# Reshaping a nanobody against a Lactococcus NUMOD-like domain protein

Our target was a DNA endonuclease I-HmuI-like NUMOD-like domain-containing protein from Lactococcus, and the sequence may represent just one domain of it.

Target sequence: MAWSKESREKQSNRFLNPFKVIDYRGEVIAVYKNSVQAEKDGFQSNAIRQVLNGRAKSHKGFTFERISVDEYLEYIGEE

The site combined a strand, I29 to Y32, with nearby helices and loops, including the stretch from Y72 to the acidic C-terminus. The binder was a 119-residue nanobody, numbered sequentially along its chain.

Starting nanobody: EVQLLESGGGLVQPGGSLRLSCAASGRTFGIIKMAWFRQAPGKERELVSEIKRSGSTNYADSVKGRFTISRDNSKNTLYLQMNSLKPEDTAVYYCNALRRVGDSVFLYWGQGTLVTVSS

All the structures and binding effects here were computed, and none was measured.

At the outset, the binder's CDR3 ran alongside the target strand, with backbone hydrogen bonds from V105 to target V31 and from L107 to target I29. Framework residues R45 and W109 met target E27, while binder K33, E50 and K52 lay near target E78.

Each variant was built on the best design so far, which we will call the template. Substitutions always refer to the binder.

## 1. R100S/D103S/F106T

For this binder, R100S/D103S/F106T was predicted to hinder binding severely. These CDR3 residues had each held part of the target: R100 hydrogen-bonded to the I76 backbone, D103 formed a salt bridge with K33, and F106 rested against A30 and Y32. The variant could not be placed reliably. Small hydroxyl side chains probably lacked the reach and charge for those jobs, though we cannot blame any one of them. The template stayed.

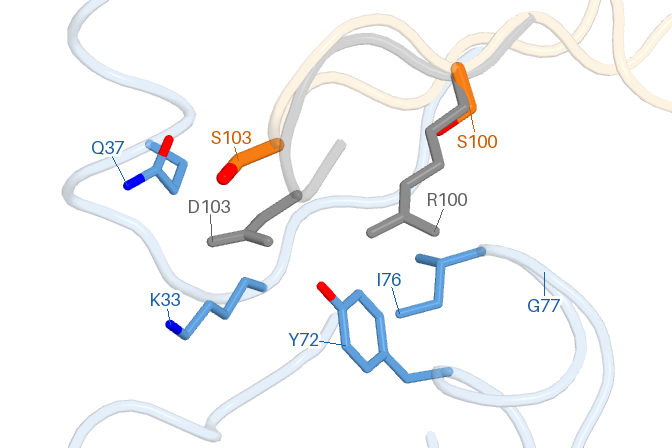
D103S and R100S, laid onto the earlier design's pose near target K33, Y72 and I76, with old side chains gray, new ones orange and target residues blue. Throughout, dashed lines are the polar contacts of just the one model drawn; a bond that most other predictions lack is treated as absent in the text.

## 2. S104T

What S104T did to predicted binding was strengthen it. Serine and threonine both lay against target Y32 from this CDR3 position, while binder F106 lost its contact with that ring. The contacts therefore offer no clear explanation, although a β-branched residue may favor an extended backbone beside the target strand. This variant became the template.

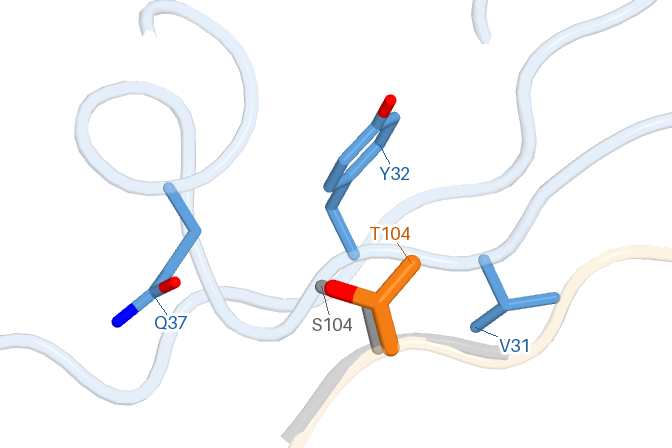
S104T beside target V31, Y32 and Q37.

## 3. R100N/V105G/F106K

Against the template, the R100N/V105G/F106K variant lost heavily on predicted affinity, and no trustworthy pose emerged. V105 had nestled against target Y75 and I76, and glycine offered no side chain for that surface. Asparagine also shortened the reach toward target I76, and lysine replaced the ring over target A30 with a charge. Any of these could have mattered.

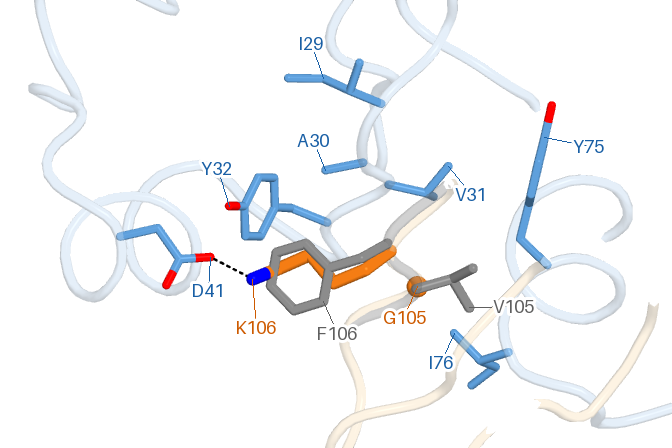
V105G and F106K near target A30, V31, Y75 and I76.

## 4. M34L/R100K

Given M34L/R100K, predicted binding dropped sharply. Position 34, in CDR1, had no steady target contact with either side chain. K100 kept the hydrogen bond to the target I76 backbone but no longer leaned on that residue, while binder I32 picked up target E78. Lysine's smaller head group may have fitted less well here, but the two substitutions were not separated.

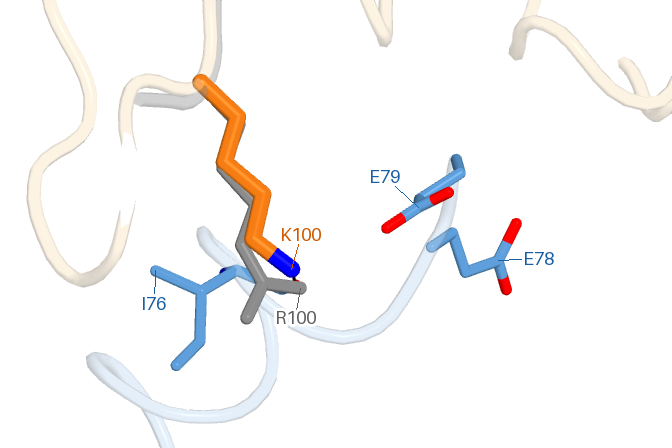
R100K near target I76, E78 and E79.

## 5. R100K

For this binder, R100K alone hindered predicted binding greatly, so the previous loss did not require M34L. Yet lysine retained both the hydrogen bond and the packing with target I76, and the only contact lost was between binder L98 and target Y75. That hardly explains so large an effect. We kept arginine in this template.

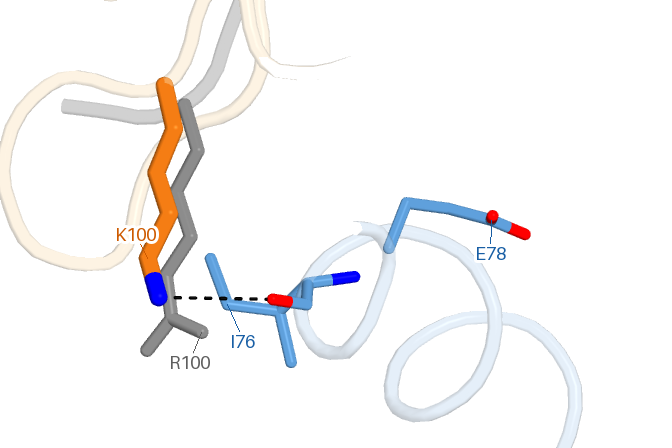
R100K with target I76 and E78.

## 6. S56I/V101I/F106Y

What S56I/V101I/F106Y did to modelled binding was weaken it greatly. In CDR2, I56 came just within reach of target E79, while position 101 in CDR3 remained without a steady partner. Y106 kept the contact with target A30 and added packing and a hydrogen bond with target D41, a natural partner for its hydroxyl. Those contacts do not account for the loss, and the variant was set aside.

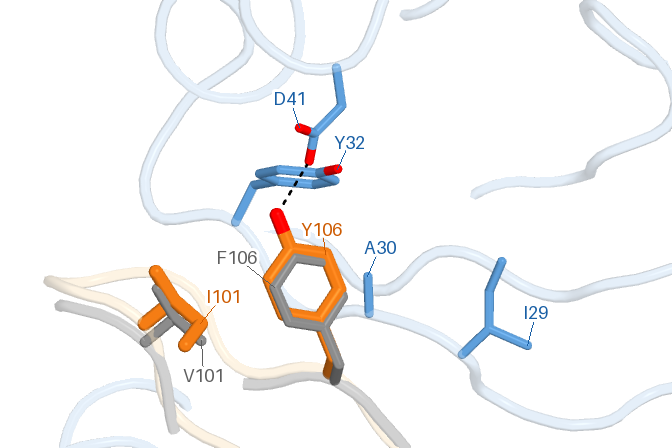
F106Y and V101I, with target A30, Y32 and D41.

## 7. L107S

Against the template, the L107S variant lost badly on predicted affinity. Look at what this CDR3 leucine had been doing: it filled the space among target V28, I29, A30 and Y75 while its backbone paired with I29. With serine, the binder had no dependable placement. This single substitution suggests that covering the hydrophobic patch was central to the interface.

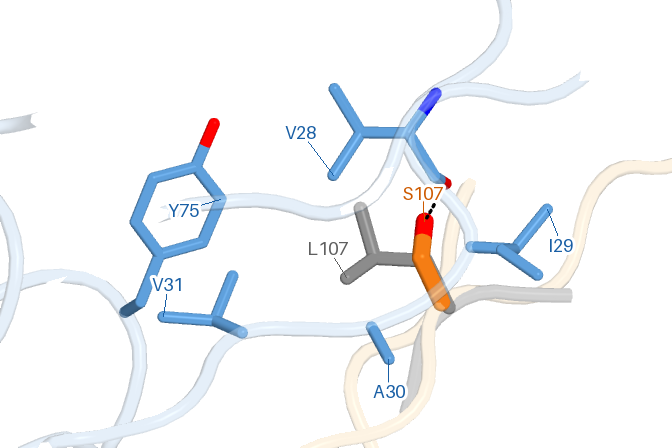
L107S among target V28, I29, A30 and Y75.

## 8. D103P/V105R/L107I

With D103P/V105R/L107I, predicted binding fell steeply, and the pose was again uncertain. Proline removed the charge facing target K33 and constrained a backbone that had bonded to target Y72. Arginine brought bulk and charge to target Y75 and I76, and isoleucine moved the branch point of the side chain beside target I29. All were plausible liabilities, and the template stood.

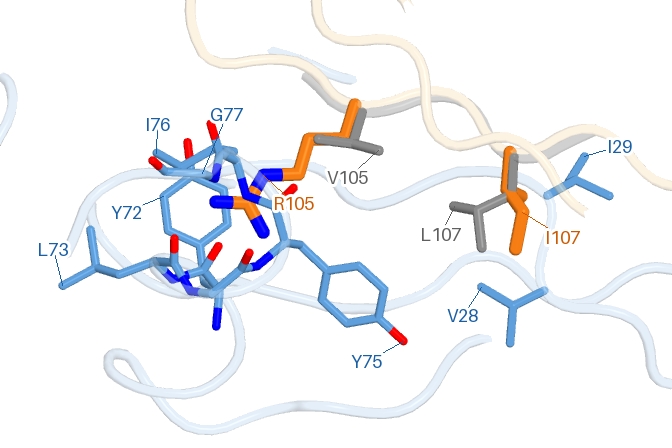
V105R and L107I, laid onto the earlier design's pose near target V28, I29, Y75 and I76.

## 9. S56I/R100K

For this binder, S56I/R100K was expected to hinder binding strongly. I56 found no steady partner, and K100 kept its hydrogen bond to the target I76 backbone without the accompanying packing. Since R100K alone had fared similarly on this template, we learned little about isoleucine.

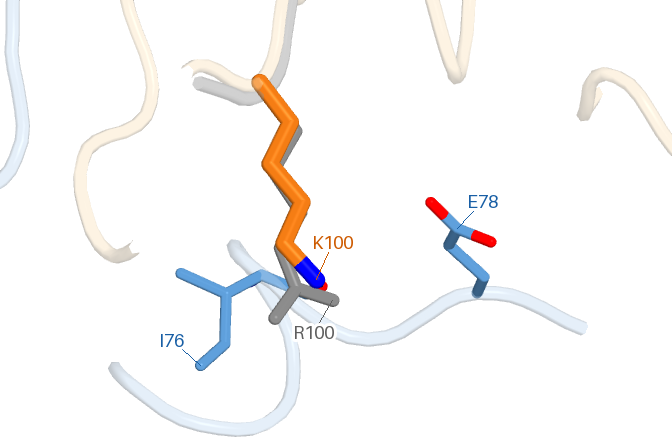
R100K beside target I76 and E78.

## 10. F29D/R100K/F106Y

What F29D/R100K/F106Y did to predicted binding was strengthen it. Position 29, in CDR1, had no steady target contact before or after. K100 kept its hydrogen bond to the target I76 backbone, and Y106 again bonded to target D41. Elsewhere, binder I32 settled against target E78, binder R53 formed a salt bridge with it, and binder T104 gained a hydrogen bond to target K40.

Notice that R100K and F106Y had both appeared in losing variants. Perhaps the combination reseated the loops, but no variant isolated F29D, so the credit belongs to the set. All three substitutions entered the template.

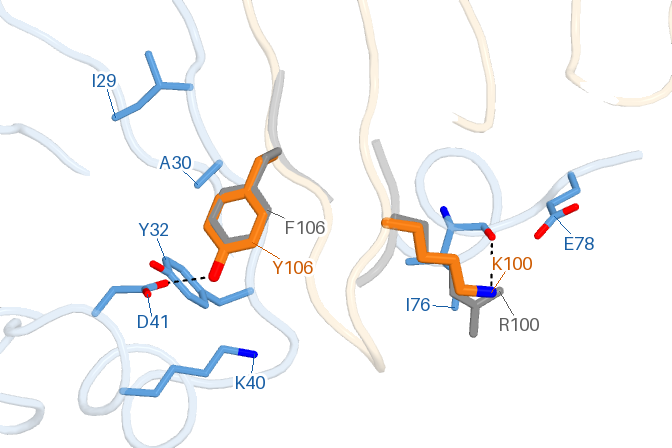
F106Y and R100K, with target A30, K40, D41, I76 and E78.

## 11. S56G/D103E/Y106N

Against this new template, the S56G/D103E/Y106N variant lost by a wide margin on predicted affinity, and its position on the target was unresolved. S56 had only grazed target E79. The likelier trouble lay in CDR3, where glutamate lengthened the acid facing target K33 and asparagine removed the ring that had spanned target A30 and D41.

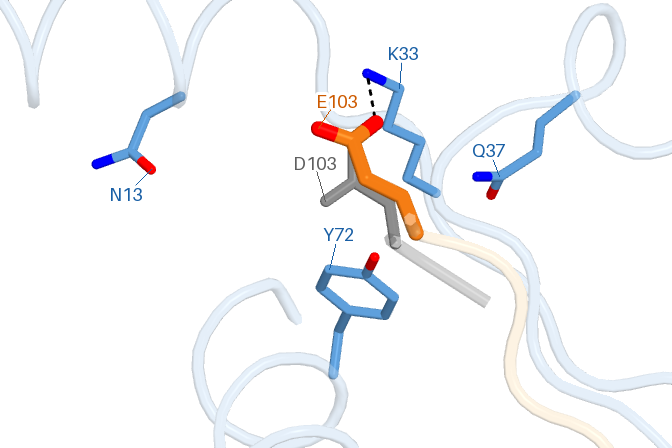
D103E near target N13, K33, Q37 and Y72.

## 12. K52E/V105I/L107V

Given K52E/V105I/L107V, modelled binding dropped a long way. In CDR2, K52 had rested against target E79, whereas glutamate, sharing that residue's charge, made no steady contact. I105 kept valine's contacts and added packing with target V31. V107 preserved the backbone pairing but no longer reached target A30 or Y75. Binder I32 and R53 also let go of target E78. Charge repulsion and an underfilled hydrophobic patch could both have contributed.

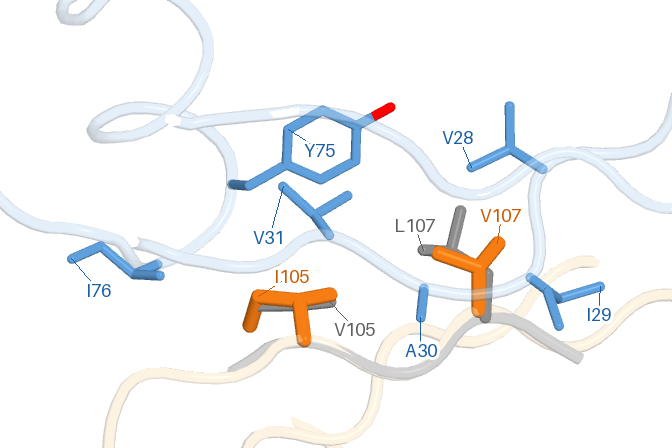
L107V and V105I against target I29, A30, V31, Y75 and I76.

## 13. S56K/D103S/Y106M

For this binder, S56K/D103S/Y106M was predicted to hinder binding severely. K56 only brushed target E79, as serine had. S103 kept the backbone bond to target Y72 but lost the salt bridge with target K33, and M106 reached target A30 but not D41. Binder K100 and T104 also lost their hydrogen bonds to target I76 and K40. CDR3 seemed to have shed much of its polar anchoring, and the template stayed.

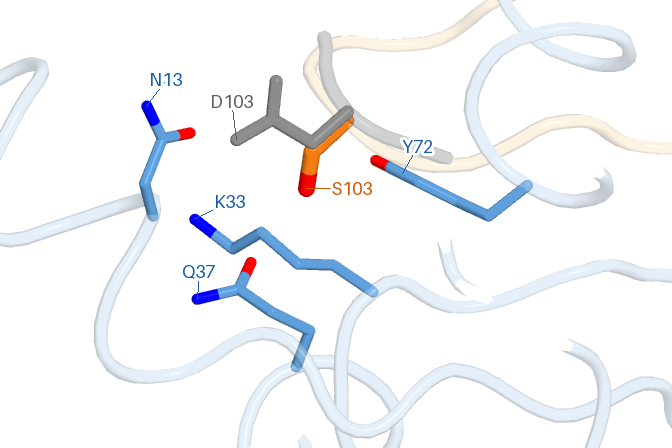
D103S near target K33, Q37 and Y72.

## 14. K52G/D103E

What K52G/D103E did to computed binding was weaken it, though less drastically. G52 gave up the contact with target E79. E103 retained the salt bridge with target K33 and the backbone bond to target Y72, even adding a hydrogen bond to target S12, but neighboring binder T104 lost hold of target K40. Either the missing lysine or a loop nudged by the longer acid may have been responsible.

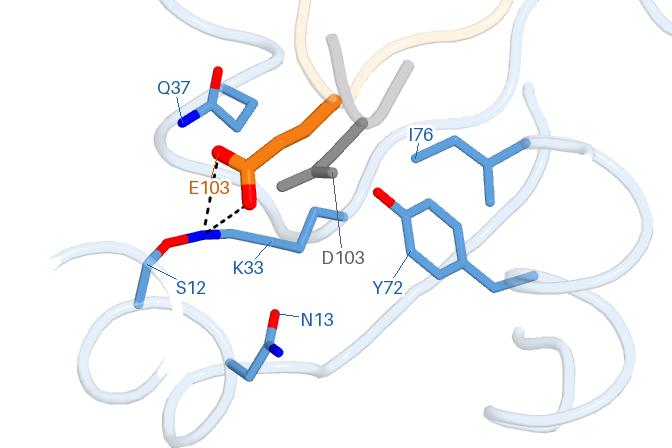
D103E with target S12, K33 and Y72.

## 15. S56G

Against the template, the S56G variant roughly tied on predicted affinity. Only a glancing contact with target E79 disappeared, suggesting that this serine contributed little and that the loss in variant 11 involved its CDR3 substitutions. The template kept S56.

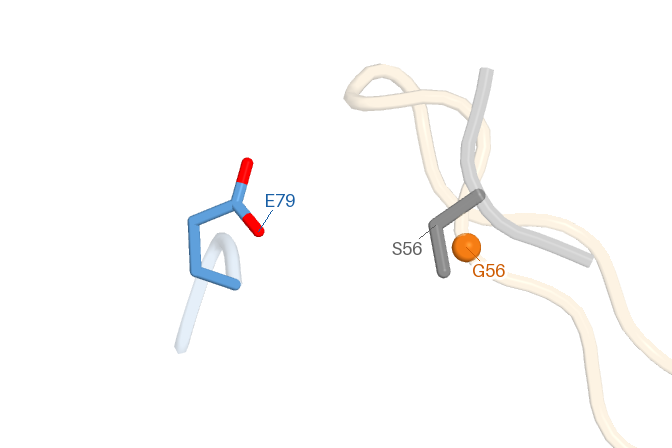
S56G near target E79.

## 16. I32Y/R53Y/Y106N

With I32Y/R53Y/Y106N, predicted binding dropped sharply, leaving no credible pose. I32 in CDR1 and R53 in CDR2 had both engaged target E78, so the tyrosines added bulk there and removed a complementary charge. Asparagine at 106 probably could not span target A30 and D41. It had now appeared in two losing variants, though never alone.

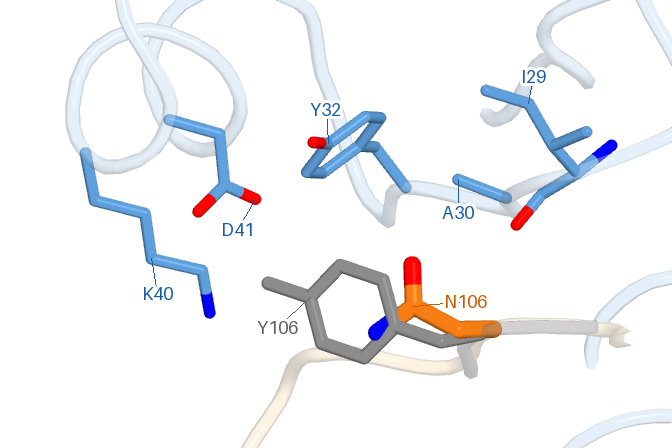
Y106N, laid onto the earlier design's pose near target A30, K40 and D41.

## 17. G30N/L98N

For this binder, G30N/L98N was predicted to help binding. Position 30 in CDR1 had no steady target contact either way, and N98 in CDR3 merely skimmed target Y75, as leucine had. Binder R45 gained packing against target E27, while Y106 slipped off target A30. These small shifts do not explain the gain, which might reflect loop shape. Both substitutions joined the template.

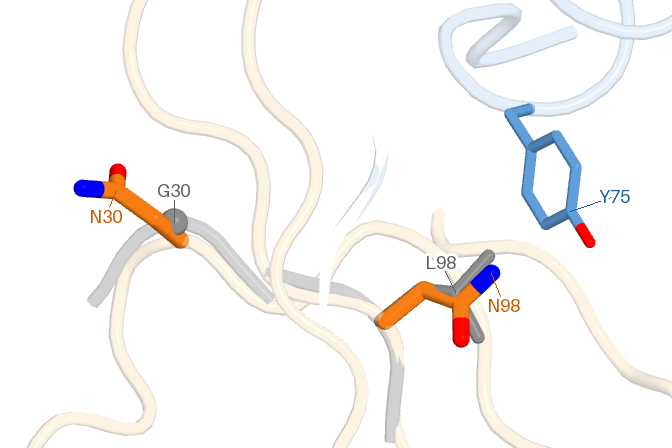
L98N and G30N, with target Y75.

## 18. S54D/T104P/V105G

What S54D/T104P/V105G did to predicted binding was weaken it greatly, and the binder could not be placed with confidence. Aspartate put a negative charge in CDR2 at the fringe of target E78 and E79. Proline removed the hydroxyl available to target K40, and glycine stripped the side chain from target Y75 and I76. Together, those last two probably disturbed the strand pairing as well.

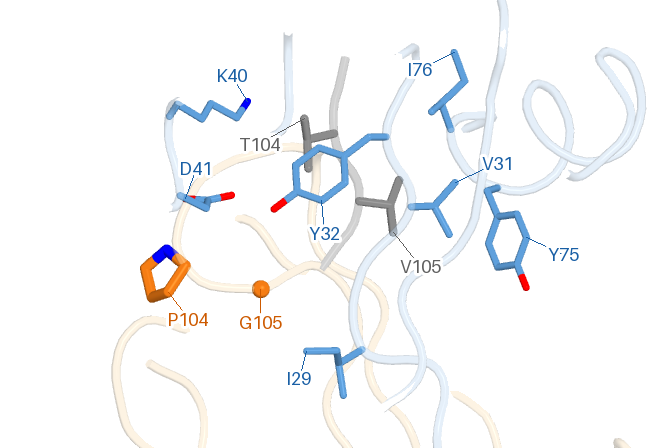
V105G and T104P, laid onto the earlier design's pose near target Y32, K40, Y75 and I76.

## What the predictions favored

The best design was variant 17, carrying F29D/G30N/L98N/R100K/S104T/F106Y. Its predicted binding was far better than the starting nanobody's, and its interface was modelled with confidence.

Final nanobody: EVQLLESGGGLVQPGGSLRLSCAASGRTDNIIKMAWFRQAPGKERELVSEIKRSGSTNYADSVKGRFTISRDNSKNTLYLQMNSLKPEDTAVYYCNANRKVGDTVYLYWGQGTLVTVSS

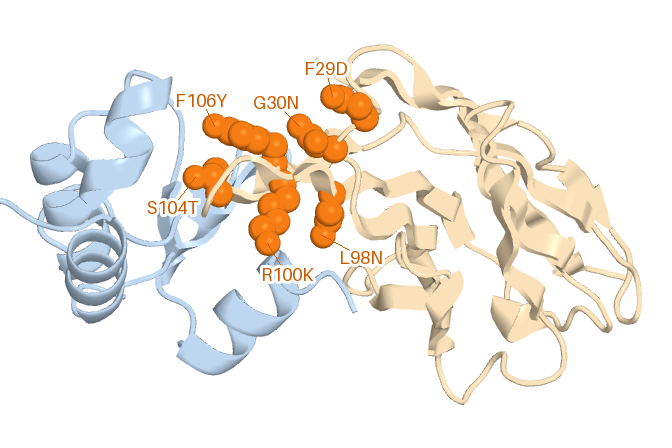
The whole final complex, with the target pale blue, the binder pale orange and side chains that differ from the start as orange spheres.

So what did this target want? The predictions favored a CDR3 paired with its strand, with binder V105 against target Y75 and I76, and binder L107 filling the patch around target V28, I29, A30 and Y75. Beside that hydrophobic core, they favored a short acid at 103 for target K33, threonine at 104 for target Y32 and K40, and, in the right combination, tyrosine at 106 for target D41.

The target's acidic edges suited basic partners. In the final model, binder R45 paired with target E27, supported by W109 bonding to the target V28 backbone. Binder K52 held target E79, and K100 bridged to target E78 while bonding to the I76 backbone, with binder I32 lying against both. Position 100 called for a long, basic side chain, but lysine succeeded only once F29D and F106Y accompanied it.

The clearest thing to avoid was a small polar residue at 107. With less certainty, because the substitutions came in groups, the predictions also disfavored glycine or proline within binder positions 103 to 105, losing the ring at 106, and placing acids near the target's acidic tail.